User: The target is a RidA family protein with this sequence: MSKEIIGETSLGLPFSPAVSAGGFIFLSGQMAFGSDNKLRDGDITIQTRQVLDNIKSILAGIGLGMDAIVKNTVWLTDVEDFPAFNQAYALYFPESPPARSTVRSDLMLSGARIEIEALAIKL

The starting binder is a nanobody, numbered sequentially along its chain: QVQLAESGGGLVQAGGSLRLSCAASGRTFGAFSIGWFRQAPGKERDFVAGINAMNGLIYYADSVKGRFTITRDNYKNTLYLQMDSLKPEDTAVYYCKGLGYYYDSSETYEVWGQGTLVTVSS

This is the structural model for those sequences.
Amino acid sequence: MSKEIIGETSLGLPFSPAVSAGGFIFLSGQMAFGSDNKLRDGDITIQTRQVLDNIKSILAGIGLGMDAIVKNTVWLTDVEDFPAFNQAYALYFPESPPARSTVRSDLMLSGARIEIEALAIKL
Amino acid sequence: QVQLAESGGGLVQAGGSLRLSCAASGRTFGAFSIGWFRQAPGKERDFVAGINAMNGLIYYADSVKGRFTITRDNYKNTLYLQMDSLKPEDTAVYYCKGLGYYYDSSETYEVWGQGTLVTVSS
């Protein structure tokens, strides 16, 4: 069994975008960075969609779809965002949704409302 | 304390190529995102190309896709922007930008370089 780094290495940060090991893909937590490489301004619906699209893009780069995800850990900065988060989130997992933890927490970047860490399996 | 230094700007004919460098120096830091922006005369500073460390994705502005390539050299701690098929509308001051934090601090920060001028003549 070996560890394989997926994606470009961190720019001086001690983490990888994703790591493959033991038939699993471990993704770093994702925030709502958009196509202009900036954290998206917007409500929880906008940020949830951007985070999940980023996860989708990472998985697509290794030939996997969102159906490969078996676990998500979700951090929300505001408990009042939970209903709108769920509505946006559900559209990405219409069948057999992954296991999930959802918690309230502050995040490391100002303006971020959500962070999601995905765990996937190689199919 | 961390400093970003751009180099490689200059005068080039339309259709030509140029490679910009952004060297990081000073205190050890990490970047969540790093990239290139440009400011043409009388215009706002616009995104050109960037690398996001959290998702590993590379982004390009539509106006430069297929012509510009962002790369990095981890050994030299340097970010590059290869600019091919240059047009007069690419004339601008080009800035390197990082968003991150120092390893010995919990605060996030933005760091900009001082810029390098690229002039594309017809």

Reply: All structures and binding outcomes here are computed predictions, and none has been measured.

User: Suppose the nanobody carries M54Y. Does it become a poorer binder?

Reply: Yes, a poorer one is predicted. Binder Met54 in CDR2 rests against target Phe15 and Phe33, and its backbone hydrogen-bonds to target Gln30. Tyrosine keeps these contacts and adds target Met31, but binder Asn52 and Tyr59 lose their hold on target Asn37. The ring may displace its neighbours, so Met54 stays.

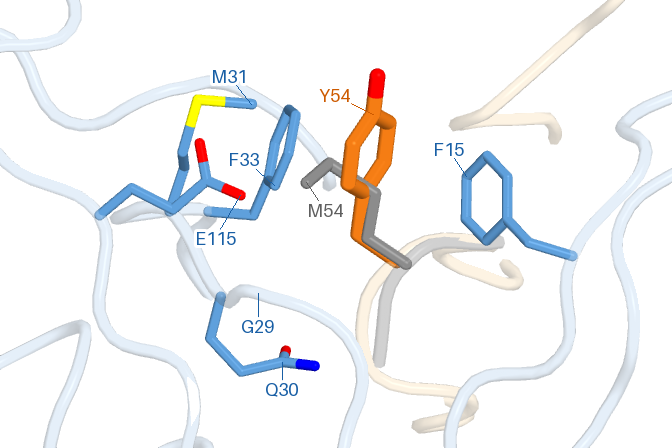
M54Y near target Phe15, Gln30, Met31 and Phe33, with the old side chain gray, the new one orange and target residues blue. In every panel, a dashed line is a polar contact in that particular model; a bond that most other predictions lack is treated as absent in the text.

User: Does N52S improve, impair or maintain binding?

Reply: It likely impairs binding severely. Binder Asn52 lies against target Phe33 and hydrogen-bonds to target Asn37. Serine may be too short to do both, but the variant yields no reliable structure to check this.

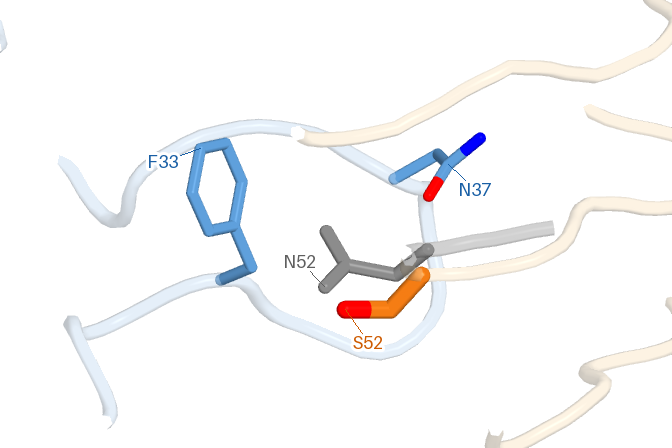
N52S beside target Phe33 and Asn37.

User: Does the N55Y variant outperform the working design?

Reply: No, it is predicted to fall far short. Binder Asn55 touches target Ile58, on a helix. Tyrosine could crowd that spot, although its placement is too uncertain to tell.

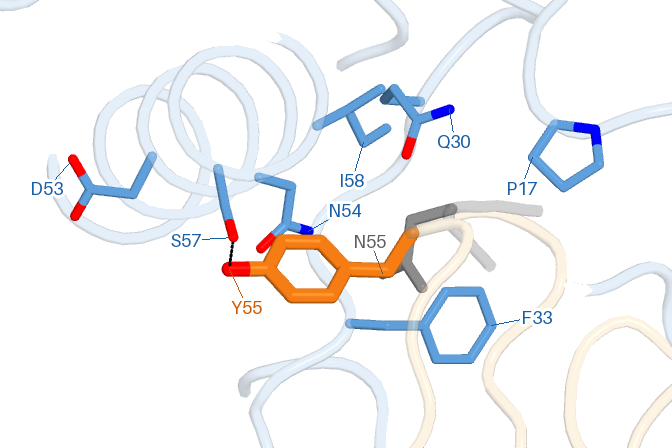
N55Y with target Gln30, Asn54, Ser57 and Ile58.

User: Suppose N55S is present instead. Is binding poorer?

Reply: No, it is predicted to be better, and this becomes the working design. Binder Ser55 keeps the contact with target Ile58 and adds a backbone hydrogen bond to target Gln30. Binder Met54, Leu57 and Leu99 also gain packing against target Gln30, Asn54 and Leu109, respectively. A smaller side chain may let the loop settle closer.

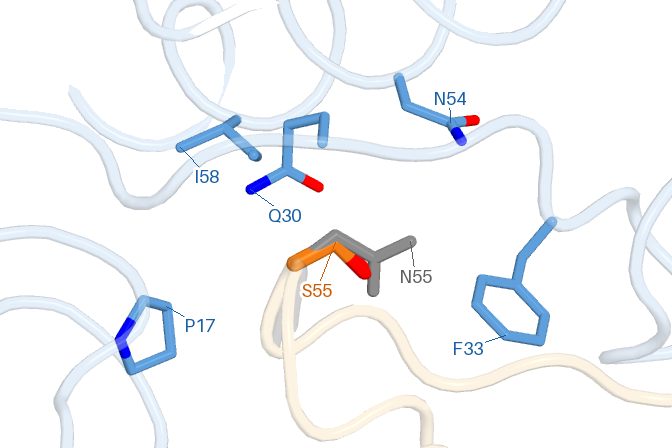
N55S with target Gln30, Asn54 and Ile58.

User: What is the expected effect of N52D with Y59N?

Reply: Binding likely suffers greatly. Binder Asp52 still meets target Phe33 but lacks the hydrogen bond to target Asn37. Binder Tyr59 spans target Gly34, Ser35 and Asn37, whereas asparagine reaches only Ser35. Either loss along this target loop could be responsible.

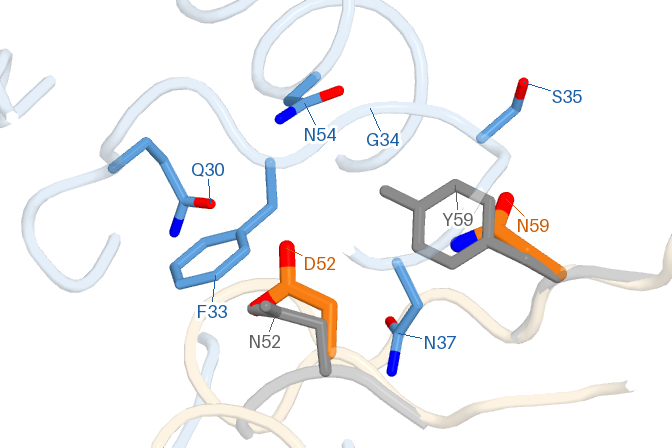
N52D and Y59N along target Phe33, Gly34, Ser35 and Asn37.

User: Is it fair to say that S55E with Y59D beats the working design?

Reply: No, it does far worse in the prediction. The pair replaces the serine beside target Ile58 and the ring covering target Gly34, Ser35 and Asn37 with negatively charged groups. With no dependable model of the complex, the new contacts are unknown.

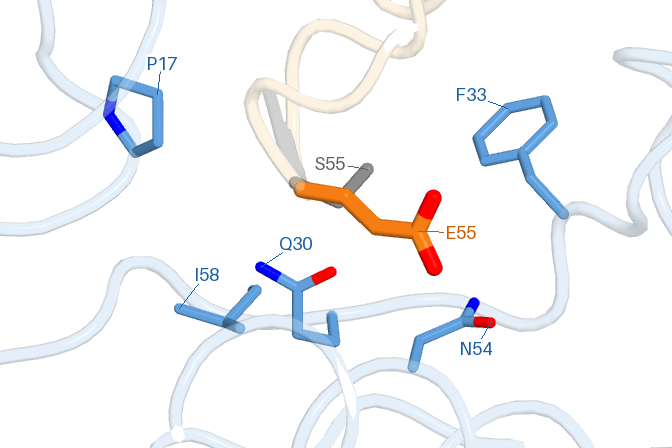
S55E near target Gln30, Asn54 and Ile58.

User: Would A53G with T108N make a poorer binder?

Reply: No, a better one is expected, and both edits join the working design. Binder Ala53 leans on target Leu11, while glycine only grazes the surrounding loop. In CDR3, Asn108 keeps threonine's contact with target Leu109 and adds hydrogen bonds to the backbone of target Met108 and Ser110. Binder Ala31 also gains a backbone hydrogen bond to target Ser10. Extra room, new polar contacts or both may help.

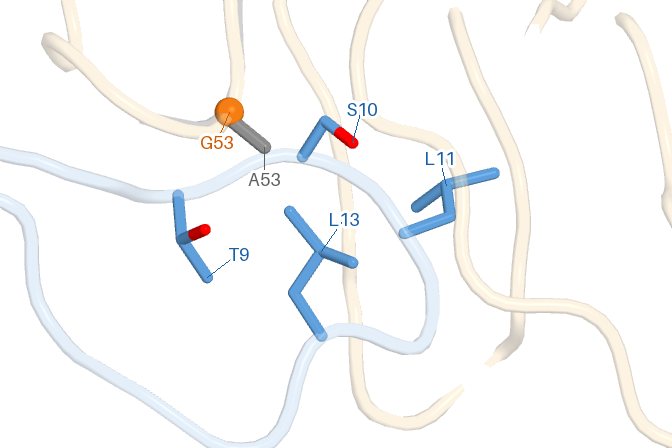
A53G beside target Thr9, Ser10, Leu11 and Leu13.

User: Estimate how G53A with S55N affects binding.

Reply: It likely impairs binding sharply. Binder Ala53 presses on target Ser10 where glycine hardly makes contact, and binder Asn55 meets target Ile58 as serine does. Those contacts do little to explain the drop. Since binder Asn108 remains, the result suggests that smallness matters at one or both of the restored positions.

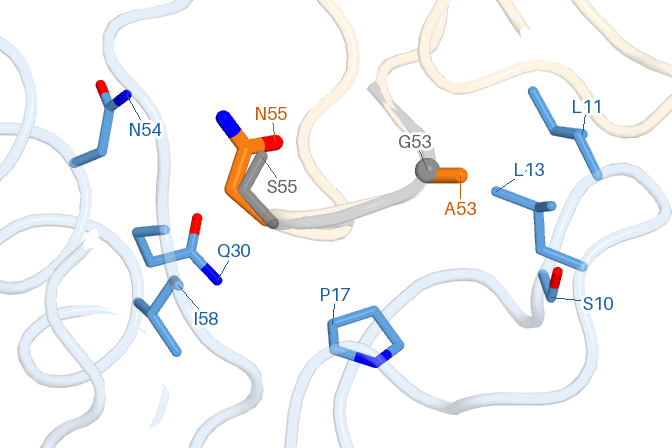
G53A and S55N with target Ser10, Leu11, Gln30 and Ile58.

User: Does I51L outperform the working design?

Reply: No, it is predicted to underperform. Both residues hydrogen-bond through their backbone to target Asn37, and leucine adds a contact with target Ser10. The contacts leave the decline unexplained, though isoleucine's branching may suit the local backbone better.

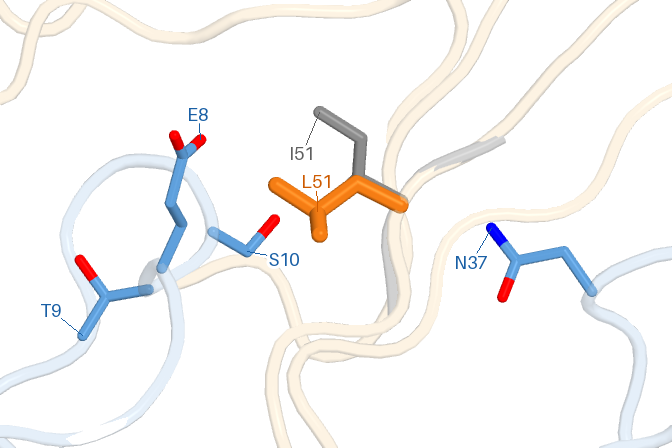
I51L with target Glu8, Thr9, Ser10 and Asn37.

User: Suppose N52K and G53P come together. Is the binder poorer?

Reply: Yes, much poorer by prediction. Binder Lys52 trades asparagine's contacts with target Phe33 and Asn37 for target Gly34 and a hydrogen bond to target Asn54. Binder Pro53 meets target Phe33, away from the loop that glycine skims. Binder Phe37 and Tyr59 lose target Lys38 and Asn37, respectively, suggesting an unfavorable shift across the interface.

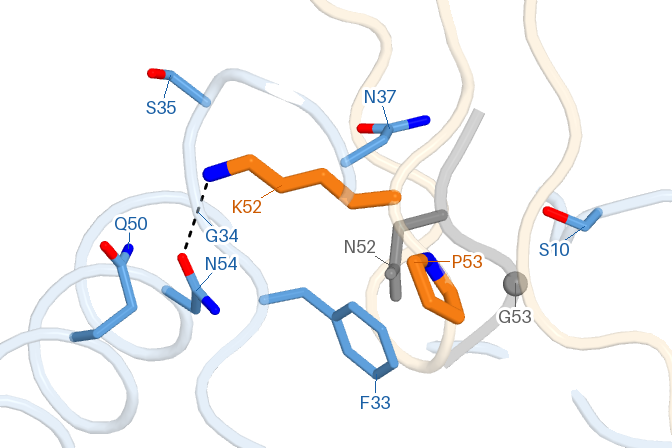
N52K and G53P with target Phe33, Gly34, Asn37 and Asn54.

User: Does S55Y improve, impair or maintain binding?

Reply: It likely impairs binding by a wide margin. Serine touches only target Ile58 in the working design, while tyrosine also reaches target Gln30, Phe33 and Asn54. However, binder Leu57 loses target Ser57, and binder Tyr59 loses target Asn37. The ring seems to gain its contacts at the expense of the loop's fit.

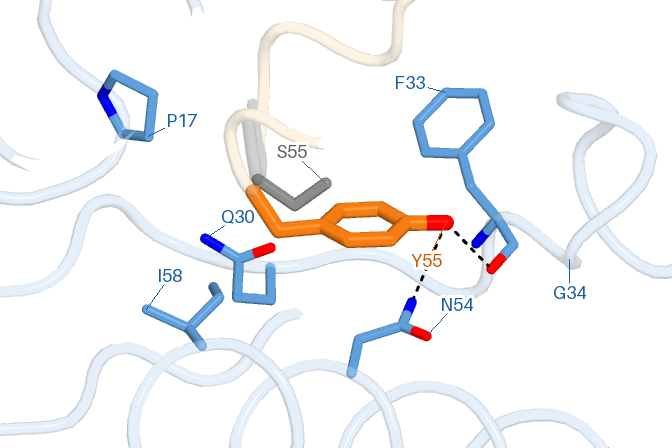
S55Y among target Gln30, Phe33, Asn54 and Ile58.

User: Does S55E alone do better than the working design?

Reply: No, its computed binding is far worse. Glutamate keeps target Ile58, adds target Asn54 and makes a backbone hydrogen bond to target Gln30, yet binder Tyr59 again loses target Asn37. Its length, or the cost of partly burying a charge, may outweigh the gains.

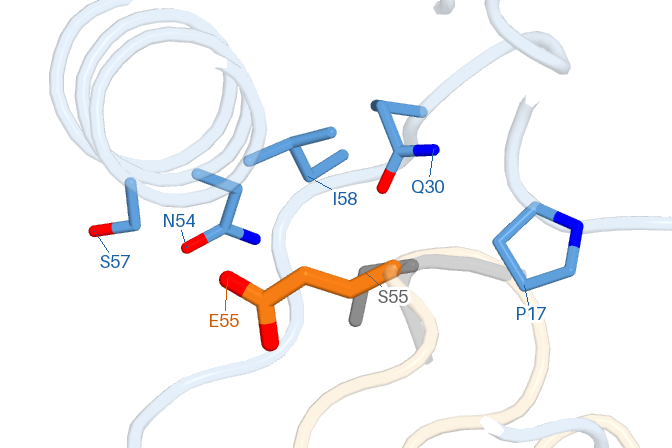
S55E with target Gln30, Asn54, Ser57 and Ile58.

User: Would G50F weaken binding?

Reply: Yes, a large loss is predicted. Binder Gly50 just brushes target Asn37, whereas phenylalanine covers target Ser35, Asp36 and Asn37. The binder's framework residues Phe37 and Phe47 then lose target Lys38 and Asn37, respectively. Glycine may leave room that this target loop needs.

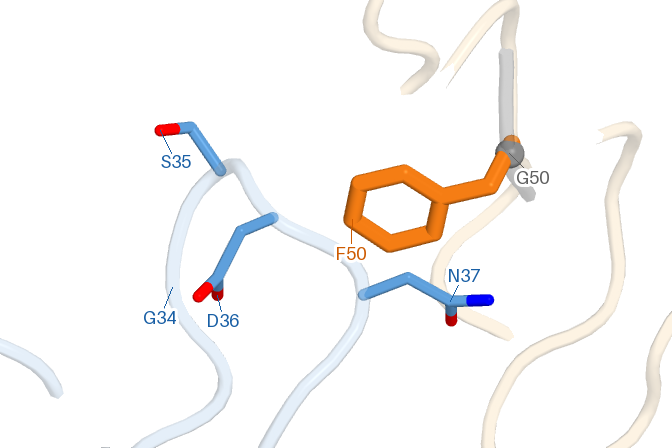
G50F against target Gly34, Ser35, Asp36 and Asn37.

User: What is the estimate for G50A with L57I?

Reply: Binding likely deteriorates greatly. Alanine adds a methyl group near target Asn37, and isoleucine reshapes a side chain that lies along target Ser57 and Ile58. The variant cannot be placed reliably on the target, and neither edit can be singled out.

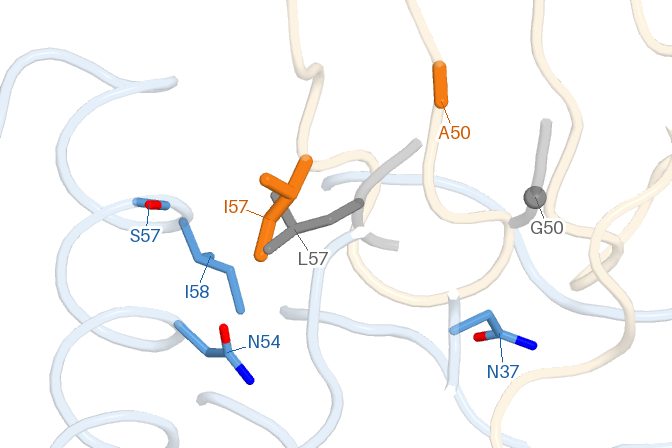
G50A and L57I with target Asn37, Asn54, Ser57 and Ile58.

User: Does F32I with Y101F outperform the working design?

Reply: Yes, it is predicted to bind better, and both edits are kept. In CDR1, Phe32 contacts target Leu13 and Leu109, while isoleucine contacts target Phe33 and Leu109. In CDR3, Phe101 stays against target Leu13 without tyrosine's hydroxyl. A better nonpolar fit is plausible, from either edit or both. Binder Asn108 loses its hydrogen bonds to the target, so those appear dispensable.

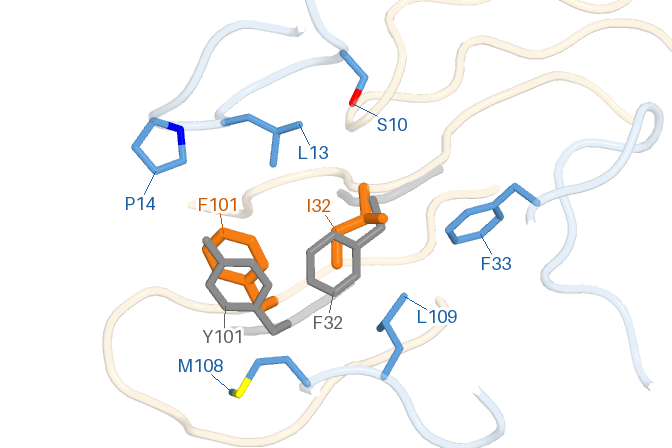
F32I and Y101F with target Leu13, Pro14, Phe33 and Leu109.

User: Suppose S55H is present. Does the nanobody become a poorer binder?

Reply: Yes, a far poorer one is predicted, so serine stays. Histidine keeps serine's contact with target Ile58 and adds target Asn54, and other binder residues gain contacts with target Glu8 and Thr9. However, binder Met54 loses target Phe15, and binder Leu57 loses target Asn54 and Ser57. As with tyrosine here, the ring may push its CDR2 neighbours out of place.

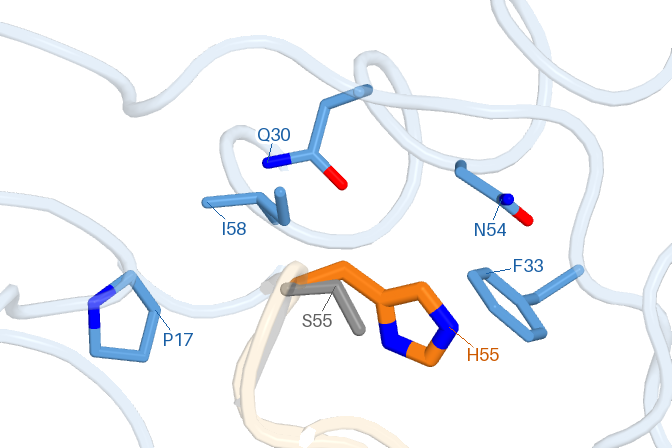
S55H with target Gln30, Phe33, Asn54 and Ile58.

User: Which design is best overall?

Reply: The one carrying F32I, A53G, N55S, Y101F and T108N, which is predicted to bind far better than the start, with a confidently modelled interface.

Its sequence is: QVQLAESGGGLVQAGGSLRLSCAASGRTFGAISIGWFRQAPGKERDFVAGINGMSGLIYYADSVKGRFTITRDNYKNTLYLQMDSLKPEDTAVYYCKGLGFYYDSSENYEVWGQGTLVTVSS

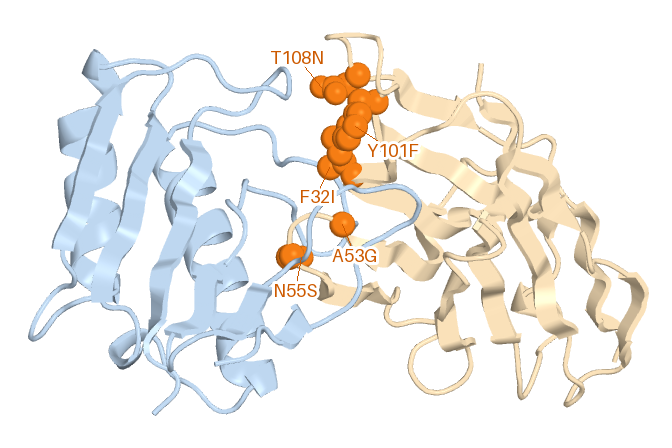
The whole final complex, with the target pale blue, the binder pale orange and side chains that differ from the start as orange spheres.

User: What does this target want from a binder?

Reply: The predictions favor a compact CDR2 fitted against the target loop from Gln30 to Lys38. Binder Asn52 supplies an amide for target Asn37, Met54 a flexible nonpolar chain for target Phe15 and Phe33, and Tyr59 a ring across target Gly34, Ser35 and Asn37. Binder Ile51 bonds to that loop through its backbone, framework Phe37 and Phe47 support it, and binder Leu57 lies along the neighbouring target helix. Small residues are favored at binder positions 50 and 55, and possibly 53.

Elsewhere, the favored design places nonpolar Ile32 against target Phe33 and Leu109, Ile34 against target Leu11 and Phe101 against target Leu13, while its Arg72 forms a salt bridge with target Glu8.

The predictions argue against bulk at binder position 50, replacing Asn52, leucine at 51, tyrosine at 54, and large or charged side chains at 55. Extra contacts from a bigger residue tend not to pay when its neighbours lose theirs.